Notes on a nanobody against the galactitol-specific enzyme IIB component

The target is the galactitol-specific phosphotransferase enzyme IIB component, a bacterial protein.

Target sequence: MKTYKILVSCGSGIATSTVIANRVKKLCEDNEIDVSIKQVKIVEVEKLAPDYDLIVSSTRVPNTVKTPSIFAISYLTGVNQEATDKEVVSKLKHIVEK

Starting nanobody, with each chain numbered sequentially from its first residue: QVQLVESGGGLVQAGDSLTLSCAASGRTSSIVWTGWFRQHPGKEREFVASIDLDVDSIYYADSVKGRFTISRDDVKNMVYLQMNSLKPEDTAVYYCAALANLGTAGLGGIKFYWGQGTQVTVSS

The predicted pose of the binder on its target:
């Protein structure tokens, strides 16, 4: 079973990216998707992104980044989290099909 | 700990411009993210625009990109949403929002704050 590599990013420090990372980890466990999560500052994302399958971020990912990305402010607001959940699972399952 | 008050809503015609303002008070130095959401009748709040204050990064929802501009004034603790080329589809209650990192109790120090909202109505 492949382990998918996910970057989690915020501009606002480790506590906010930890909230996002914990949600993504639990979501993937519930869907039987094996993941490895790395939390980084947004400024590091462009360099690291080629080695990763998905980016989940509370701030804008530069347009130069080819890796699929999801804007996940919902995990910090608590509003409409299920739509973000579906997007994460959908992007990961799309990668599996390829 | 943080209070947000919106102003500037009203009734306008399609094609008009309107500027929303959001005044922040309280522990404003703890704010790390600020933005605007809107709520259409019968729907959940949807994201409009944001500023990440740590990296000064601005993001817009696709439906408003090129028409709306978010900005801030740190001295006055104000956040603005300039709305141009308004459409009937922009009719909603607009909410100012802020994320504060209060620096205590690990993840318990992260709080999200909302204003009470301001109505924007765009007639055709």
């Amino acid at each position: 079973m492949k382990t998918y590599k996910i970057l989690v990013s915020c501009g606002s420090g480790i506590a906010t990216s930890t909230v996002i990372a914990n949600r993504v980890k639990k979501l993937c466990e519930d869907n039987e998707i094996d993941v490895s999560i790395k939390q980084v500052k947004i400024v590091e994302v462009e360099k690291l992104a080629p080695d990763y399958d998905l980016i989940v971020s509370s701030t804008r990912v530069p347009n130069t980044v080819k890796t699929p990305s999801i804007f996940a402010i919902s995990y910090l607001t608590g509003v409409n989290q299920e739509a973000t959940d579906k997007e994460v699972v959908s992007k990961l399952k799309h990668i599996v099909e390829k | 700990q943080v209070q947000l008050v919106e102003s500037g809503g009203g009734l306008v015609q399609a094609g008009d411009s309107l500027t929303l303002s959001c005044a922040a008070s309280g522990r404003t130095s703890s704010i790390v993210w600020t933005g605007w959401f809107r709520q259409h009748p019968g729907k959940e709040r949807e994201f409009v625009a944001s500023i990440d204050l740590d990296v000064d990064s601005i993001y817009y929802a696709d439906s408003v990109k090129g028409r709306f501009t978010i900005s801030r004034d740190d001295v006055k603790n104000m956040v603005y949403l300039q709305m141009n080329s308004l459409k009937p589809e922009d009719t909603a209650v607009y909410y100012c929002a802020a994320l504060a990192n209060l620096g205590t109790a690990g993840l318990g120090g992260i709080k999200f704050y909302w204003g009470q909202g301001t109505q924007v109505t765009v007639s055709s």

Nothing here was measured: the structures are computed, and every effect on binding is read from a structure prediction model's own scoring of the interface.

The first mutant carries Tyr59→Trp, in CDR2. In the starting design, which is also the first working design, Tyr59 packs against the target's Arg60 and Phe71. The mutant is far inferior by the score, so the working design stays as it is. The model no longer places residue 59 with any confidence. Trp is aromatic too, but larger, and the extra bulk may be what this spot cannot take.

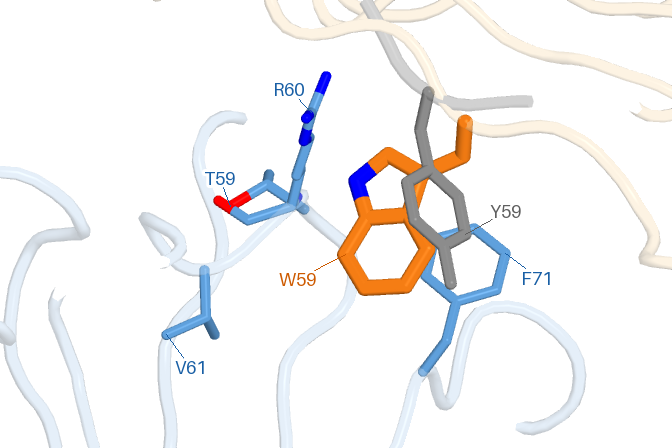
Close-up of Tyr59→Trp, with the old side chain in gray, the new one in orange and the target's Thr59, Arg60, Val61 and Phe71 in blue. Only one of the repeated predictions is pictured each time, with dashes for its possible hydrogen bonds; some don't hold up in repeat predictions, and the text doesn't count them.

Next comes Ser57→Leu, also in CDR2. Ser57 makes a hydrogen bond to the target's Thr59. The mutation is predicted to be harmless, with no real change in either direction, and it is not carried forward. Leu57 packs on the target's Ile42 instead. A new greasy contact probably makes up for the lost polar one.

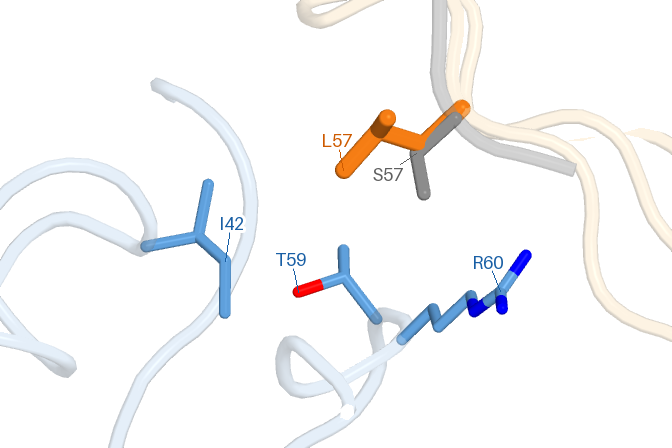
Close-up of Ser57→Leu, with the target's Ile42, Thr59 and Arg60.

The next mutant has Phe112→Val, in CDR3, where Phe112 packs on the target's Thr77. Predicted affinity increases, and the mutant becomes the working design. Val112 still packs on Thr77. Elsewhere, the backbone of the binder's Val32 gains a hydrogen bond to the target's Ser12, and the binder's Phe37 now packs on Val79. The smaller side chain may let its neighbors sit closer to the target.

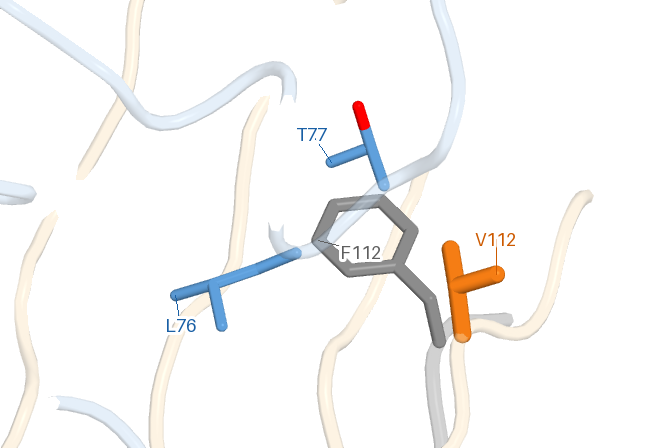
Close-up of Phe112→Val, with the target's Leu76 and Thr77.

Two CDR2 mutations are then made together, Asp52→Val + Tyr59→Asp. The side chain of Asp52 hydrogen-bonds to the backbone of the target's Gly11 and also to Ser12, and it packs on Gly11 and Thr59. Tyr59 packs on Arg60 and Phe71. The modelled interaction gets weaker, and the pair is dropped. Val52 keeps only packing, on Gly11 and Ser12. Asp59 forms a salt bridge with the target's Arg60, yet that does not rescue the mutant. The loss of Asp52's hydrogen bonds and of the Tyr59 ring may both contribute, but their shares cannot be separated.

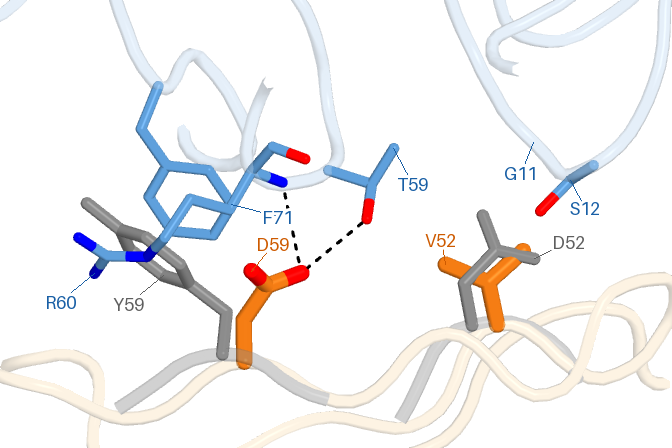
Close-up of Asp52→Val + Tyr59→Asp, with the target's Gly11, Ser12, Thr59, Arg60 and Phe71.

Ile58→Thr changes another CDR2 residue. Ile58 has only a marginal contact with the target's Arg60. This mutant is superior by the score and becomes the working design. The backbone of Thr58 now hydrogen-bonds to Arg60, while hydrogen bonds from the binder's Val32, Asp52 and Ser57 disappear. The contact list therefore does not fully explain the gain. One possibility is that a small polar residue suits a place beside a charged Arg better than a greasy one does.

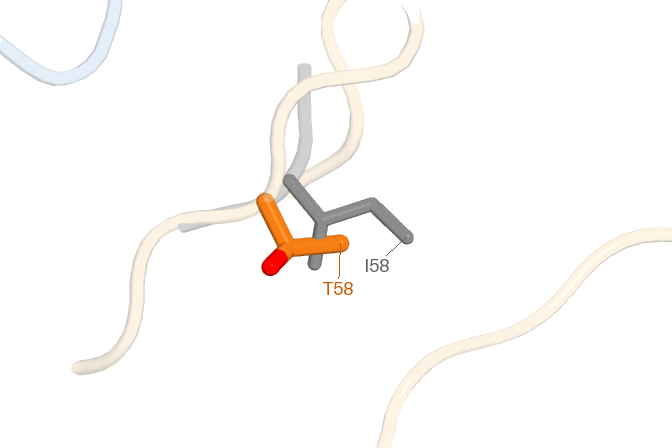
Close-up of Ile58→Thr, where no target residue lies close enough to be drawn.

The next mutant has Val112→Phe, which restores the original CDR3 residue. Val112 now only grazes the target's Thr77. The mutation is predicted to be very harmful, and Val112 stays. Phe112 packs on Thr77, and the binder's Leu107 gains packing on Thr18 and Val19. In exchange, Phe37 loses Val79, the backbone of Arg45 loses its hydrogen bond to Asn80, and Phe47 loses Ile73. The larger ring seems to win its own contact at the expense of the framework's.

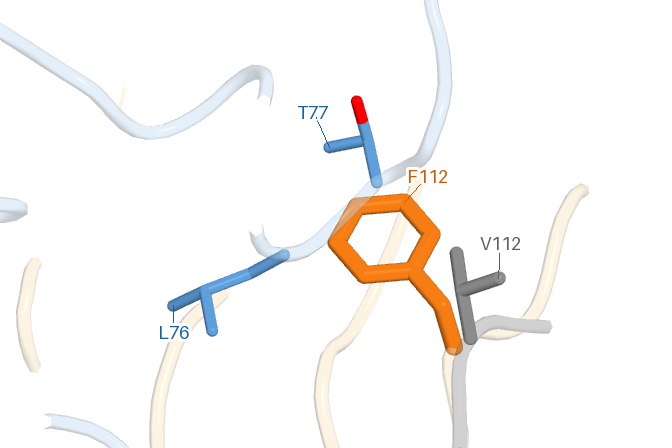
Close-up of Val112→Phe, with the target's Leu76 and Thr77.

Gly108→Ser lies in CDR3, at a residue with no steady contact with the target. Its predicted effect is neutral, and the working design is kept. Ser108 makes no steady contact either, which fits the lack of any change.

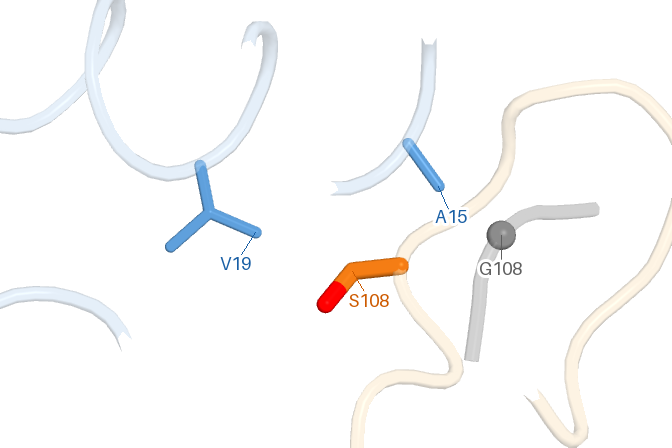
Close-up of Gly108→Ser, with the target's Ala15 and Val19.

Thr58→Arg + Tyr59→Trp alters two neighbors in CDR2. The backbone of Thr58 hydrogen-bonds to the target's Arg60, and Tyr59 packs on Arg60 and Phe71. The pair is expected to reduce affinity greatly and is set aside. Arg58 merely brushes Arg60, Trp59 packs on the same two residues as Tyr59 did, and the binder's Phe47 loses its contact with Ile73. Putting one positive charge beside another may hurt, but Trp59 had already scored very badly alone.

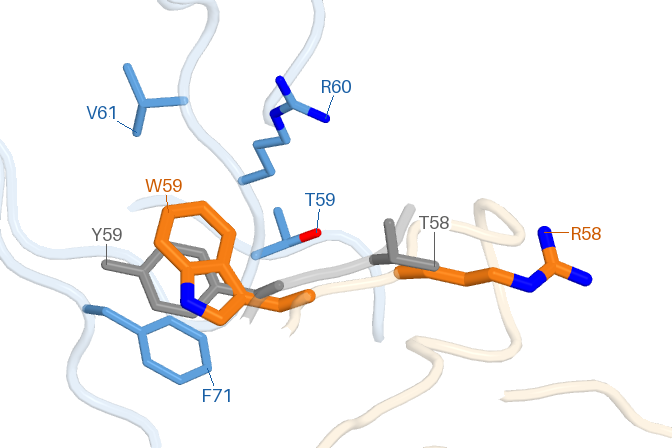
Close-up of Thr58→Arg + Tyr59→Trp, with the target's Thr59, Arg60, Val61 and Phe71.

Val55→Leu is again in CDR2, where Val55 packs on the target's Gly11 and Ile42. The mutant is inferior by the score, and Val55 is retained. Leu55 keeps both contacts and adds Thr59, but the side chain of the binder's Asp52 loses its hydrogen bond to the backbone of Gly11. The larger residue perhaps pushes its neighbor out of place.

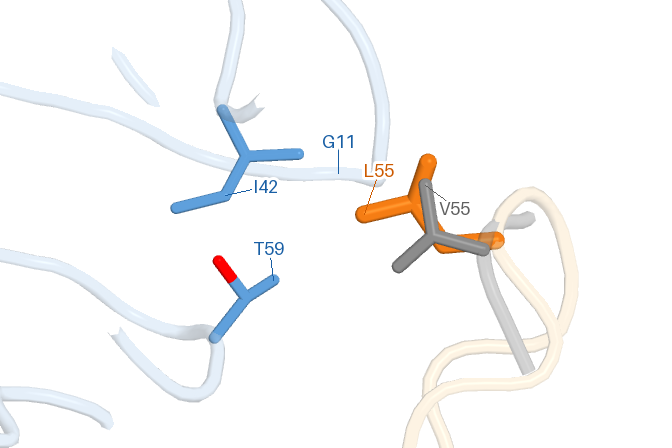
Close-up of Val55→Leu, with the target's Gly11, Ile42 and Thr59.

Val32→Tyr + Ile110→Leu joins a CDR1 mutation to one in CDR3. Val32 packs on the target's Ser12, and Ile110 packs on Ala15 and Thr16. The pair is expected to enhance affinity, and the mutant becomes the working design. Tyr32 reaches Thr16 as well as Ser12, while Leu110 holds the same two residues as Ile110. The binder's Leu99 gains Ile73, and its Leu107 gains Ala15 and Thr18. The longer reach of Tyr32 may help, but no mutant tests either change alone.

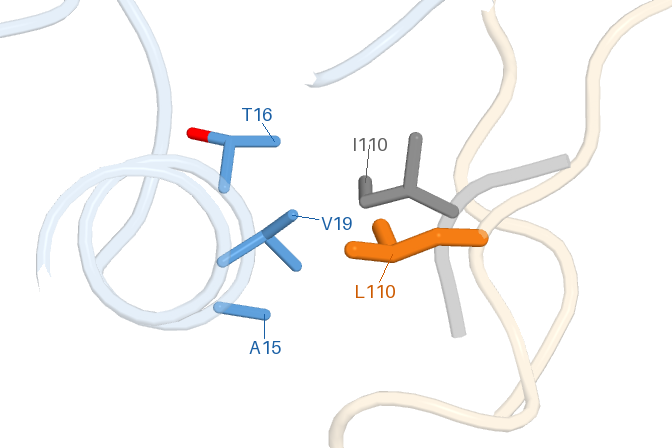
Close-up of Ile110→Leu, with the target's Ala15, Thr16 and Val19.

Ser29→Asp + Leu107→Ser follows. Ser29, in CDR1, has no steady contact with the target, while Leu107, in CDR3, packs on Ala15, Thr18 and Val19. The mutant scores about level with the working design, which is kept. Asp29 touches nothing steadily, and Ser107 barely reaches Ala15 and Val19. So much lost packing with so little effect is not explained by the contacts.

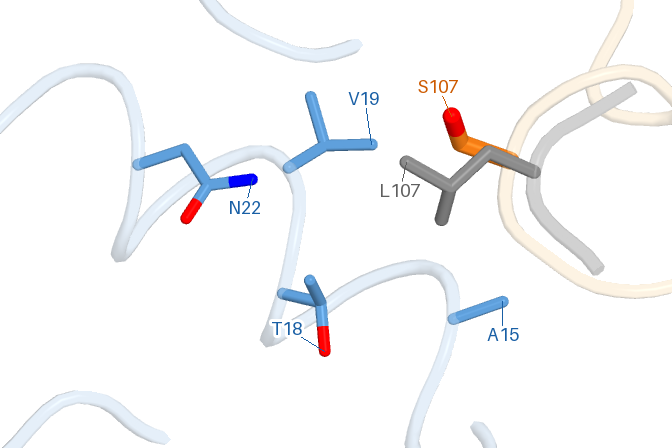
Close-up of Leu107→Ser, with the target's Ala15, Thr18, Val19 and Asn22.

The next mutant combines Tyr59→Thr + Leu110→Val. Tyr59 packs on the target's Arg60 and Phe71, and Leu110 on Ala15 and Thr16. Predicted affinity decreases sharply, and neither mutation is kept. Thr59 retains only Phe71, Val110 retains only Thr16, and the binder's Leu107 loses all its packing. Both new side chains are smaller, so lost contact surface is a likely cause, though the two effects cannot be told apart.

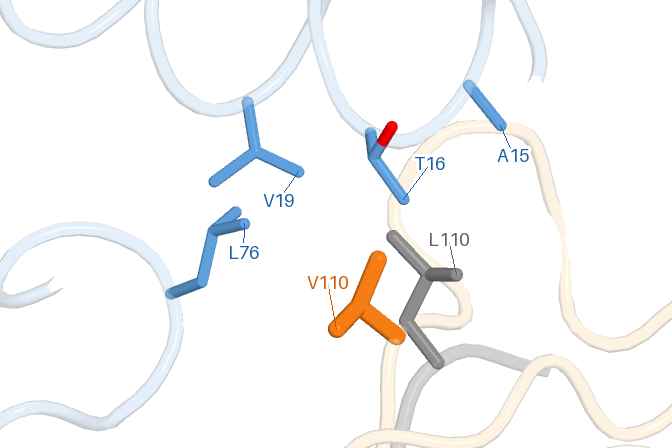
Close-up of Leu110→Val, with the target's Ala15, Thr16, Val19 and Leu76.

Tyr59→Arg is made alone, replacing the same packing on Arg60 and Phe71. The modelled interaction becomes much weaker, and Tyr59 remains. Arg59 still packs on Phe71 but not on Arg60, and the binder's Phe47 loses Ile73. Without the ring, and with a like charge facing Arg60, the position probably loses what held it there.

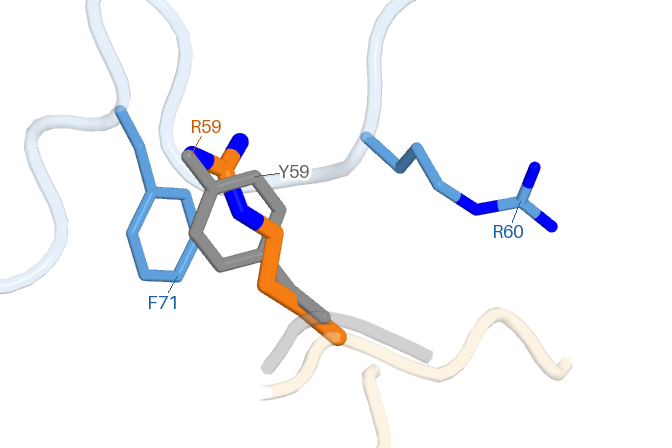
Close-up of Tyr59→Arg, with the target's Arg60 and Phe71.

Asn101→Glu + Leu107→Ser changes two CDR3 residues. Asn101 has no steady contact with the target, and Leu107 packs on Ala15, Thr18 and Val19. The pair is predicted to be harmful and is not adopted. Glu101 only skims Ala15, and Ser107 has no steady contact left. Lost greasy packing may matter, but Leu107→Ser was neutral alongside Ser29→Asp, so the blame stays open.

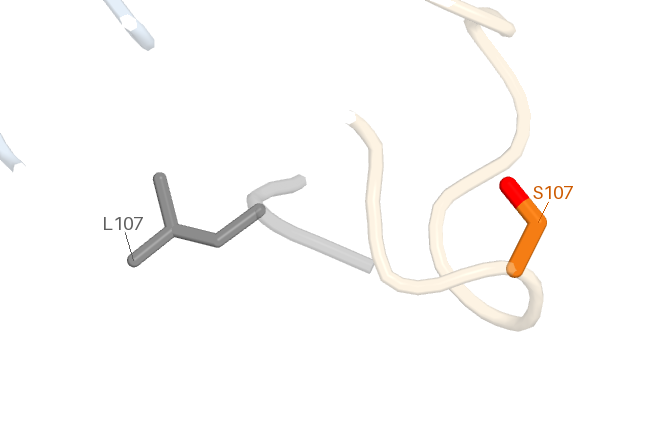
Close-up of Leu107→Ser, with the old binder laid onto the new pose and no target residue close enough to be drawn.

Gly106→Lys is in CDR3 too, where Gly106 just touches the target's Ala15. By the score the mutant is indistinguishable from the working design, which stands. Lys106 makes no steady contact, so little has been gained or given up.

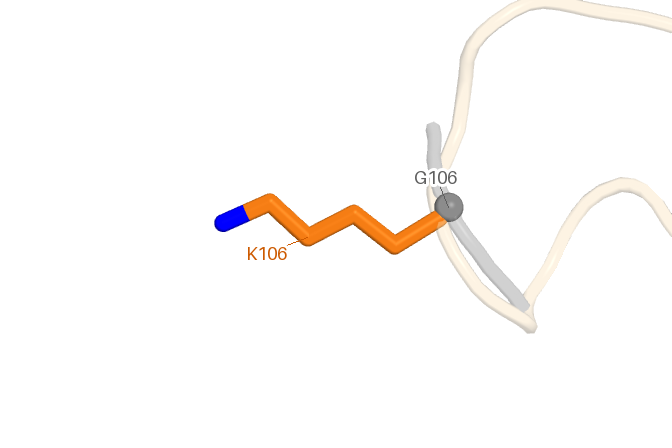
Close-up of Gly106→Lys, where no target residue lies close enough to be drawn.

Asp54→Ser + Val112→Tyr pairs CDR2 with CDR3. Asp54 packs on the target's Ser12, and Val112 on Thr77. The mutant is far inferior by the score and is discarded. The side chain of Ser54 hydrogen-bonds to the backbone of Gly11 and Ser12, and the binder's Asp52 gains a hydrogen bond to Thr59. Tyr112, however, hardly meets Leu76 and Thr77, and the binder's Trp33 loses Thr77. The bulky ring at 112 is the likelier culprit, since Phe also scored poorly there.

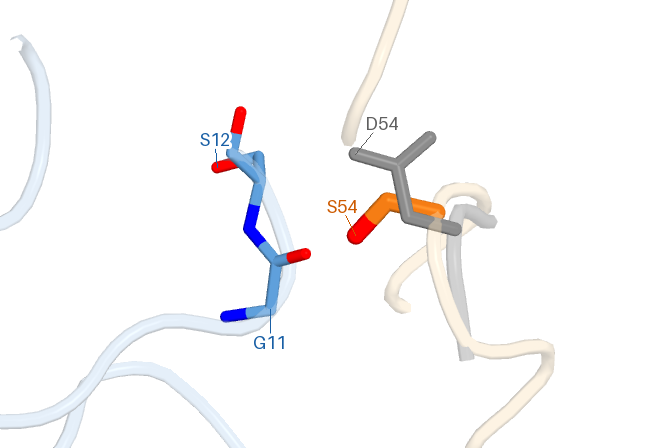
Close-up of Asp54→Ser, with the target's Gly11 and Ser12.

Ser57→Leu is tried again, now on the current working design, where Ser57 has only slight contact with the target's Thr59 and Arg60. It is once more predicted to make no real difference, and Ser57 stays. Leu57 again packs on Ile42, which suggests that this position accepts either a polar or a greasy side chain.

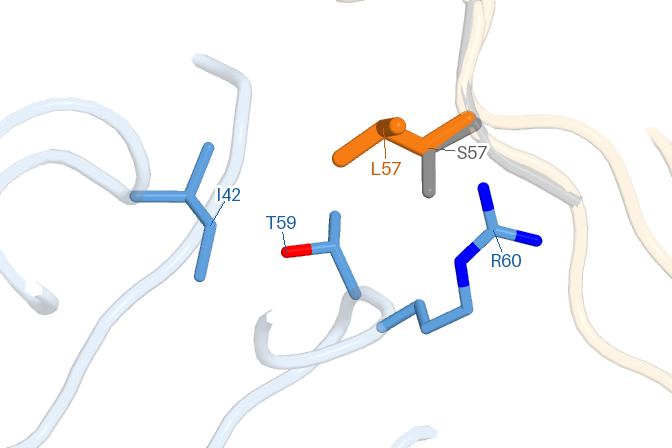
Close-up of Ser57→Leu, with the target's Ile42, Thr59 and Arg60.

The best design overall is therefore the one carrying Val32→Tyr, Ile58→Thr, Ile110→Leu and Phe112→Val, and it is predicted to be far superior to the start.

Final sequence: QVQLVESGGGLVQAGDSLTLSCAASGRTSSIYWTGWFRQHPGKEREFVASIDLDVDSTYYADSVKGRFTISRDDVKNMVYLQMNSLKPEDTAVYYCAALANLGTAGLGGLKVYWGQGTQVTVSS

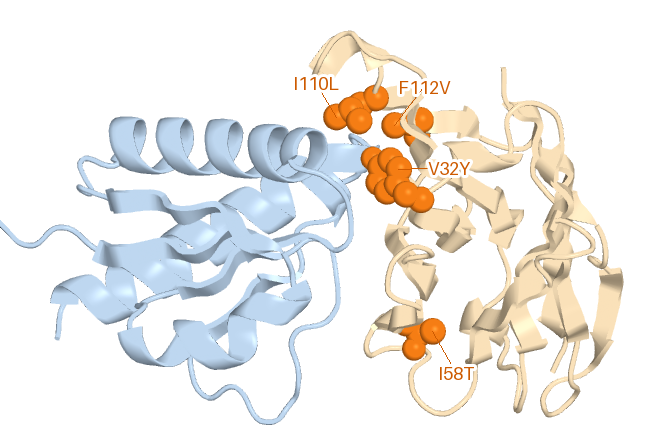
The whole final complex, with the target in pale blue, the binder in pale orange and the side chains that differ from the start as orange spheres.

What does this target want from a binder, as far as the predictions go? Above all, they favor Tyr at position 59, against the target's Arg60 and Phe71. Trp and Arg each scored far worse there alone, and Asp and Thr did badly in company with other mutations. Neither an aromatic ring nor a charge partner for Arg60 was enough by itself.

Position 112, beside Thr77, favors a small greasy Val. Phe lost to it in both directions, and Tyr failed in a pair. Val also serves best at 55, against Gly11 and Ile42, where the slightly larger Leu did worse. At 58, Thr is favored over Ile, and Arg is doubtful beside Arg60. Tyr32 and Leu110, which meet the stretch from Ser12 to Thr16, are favored as a pair, with the credit unassigned.

Asp52 and Asp54 sit by the loop around Gly11 and Ser12, but they were changed only alongside other residues, so their value is unsettled, as is that of Leu107. The greasy patch formed by Phe71, Ile73, Thr77 and Val79 is met by the binder's Trp33, Phe37, Phe47 and Leu99, none of which was varied; keeping them is a sensible default, not a tested lesson. Positions 57, 106 and 108 tolerated the changes tried. The main thing to avoid is added bulk at 55, 59 or 112, even when it brings a new contact of its own.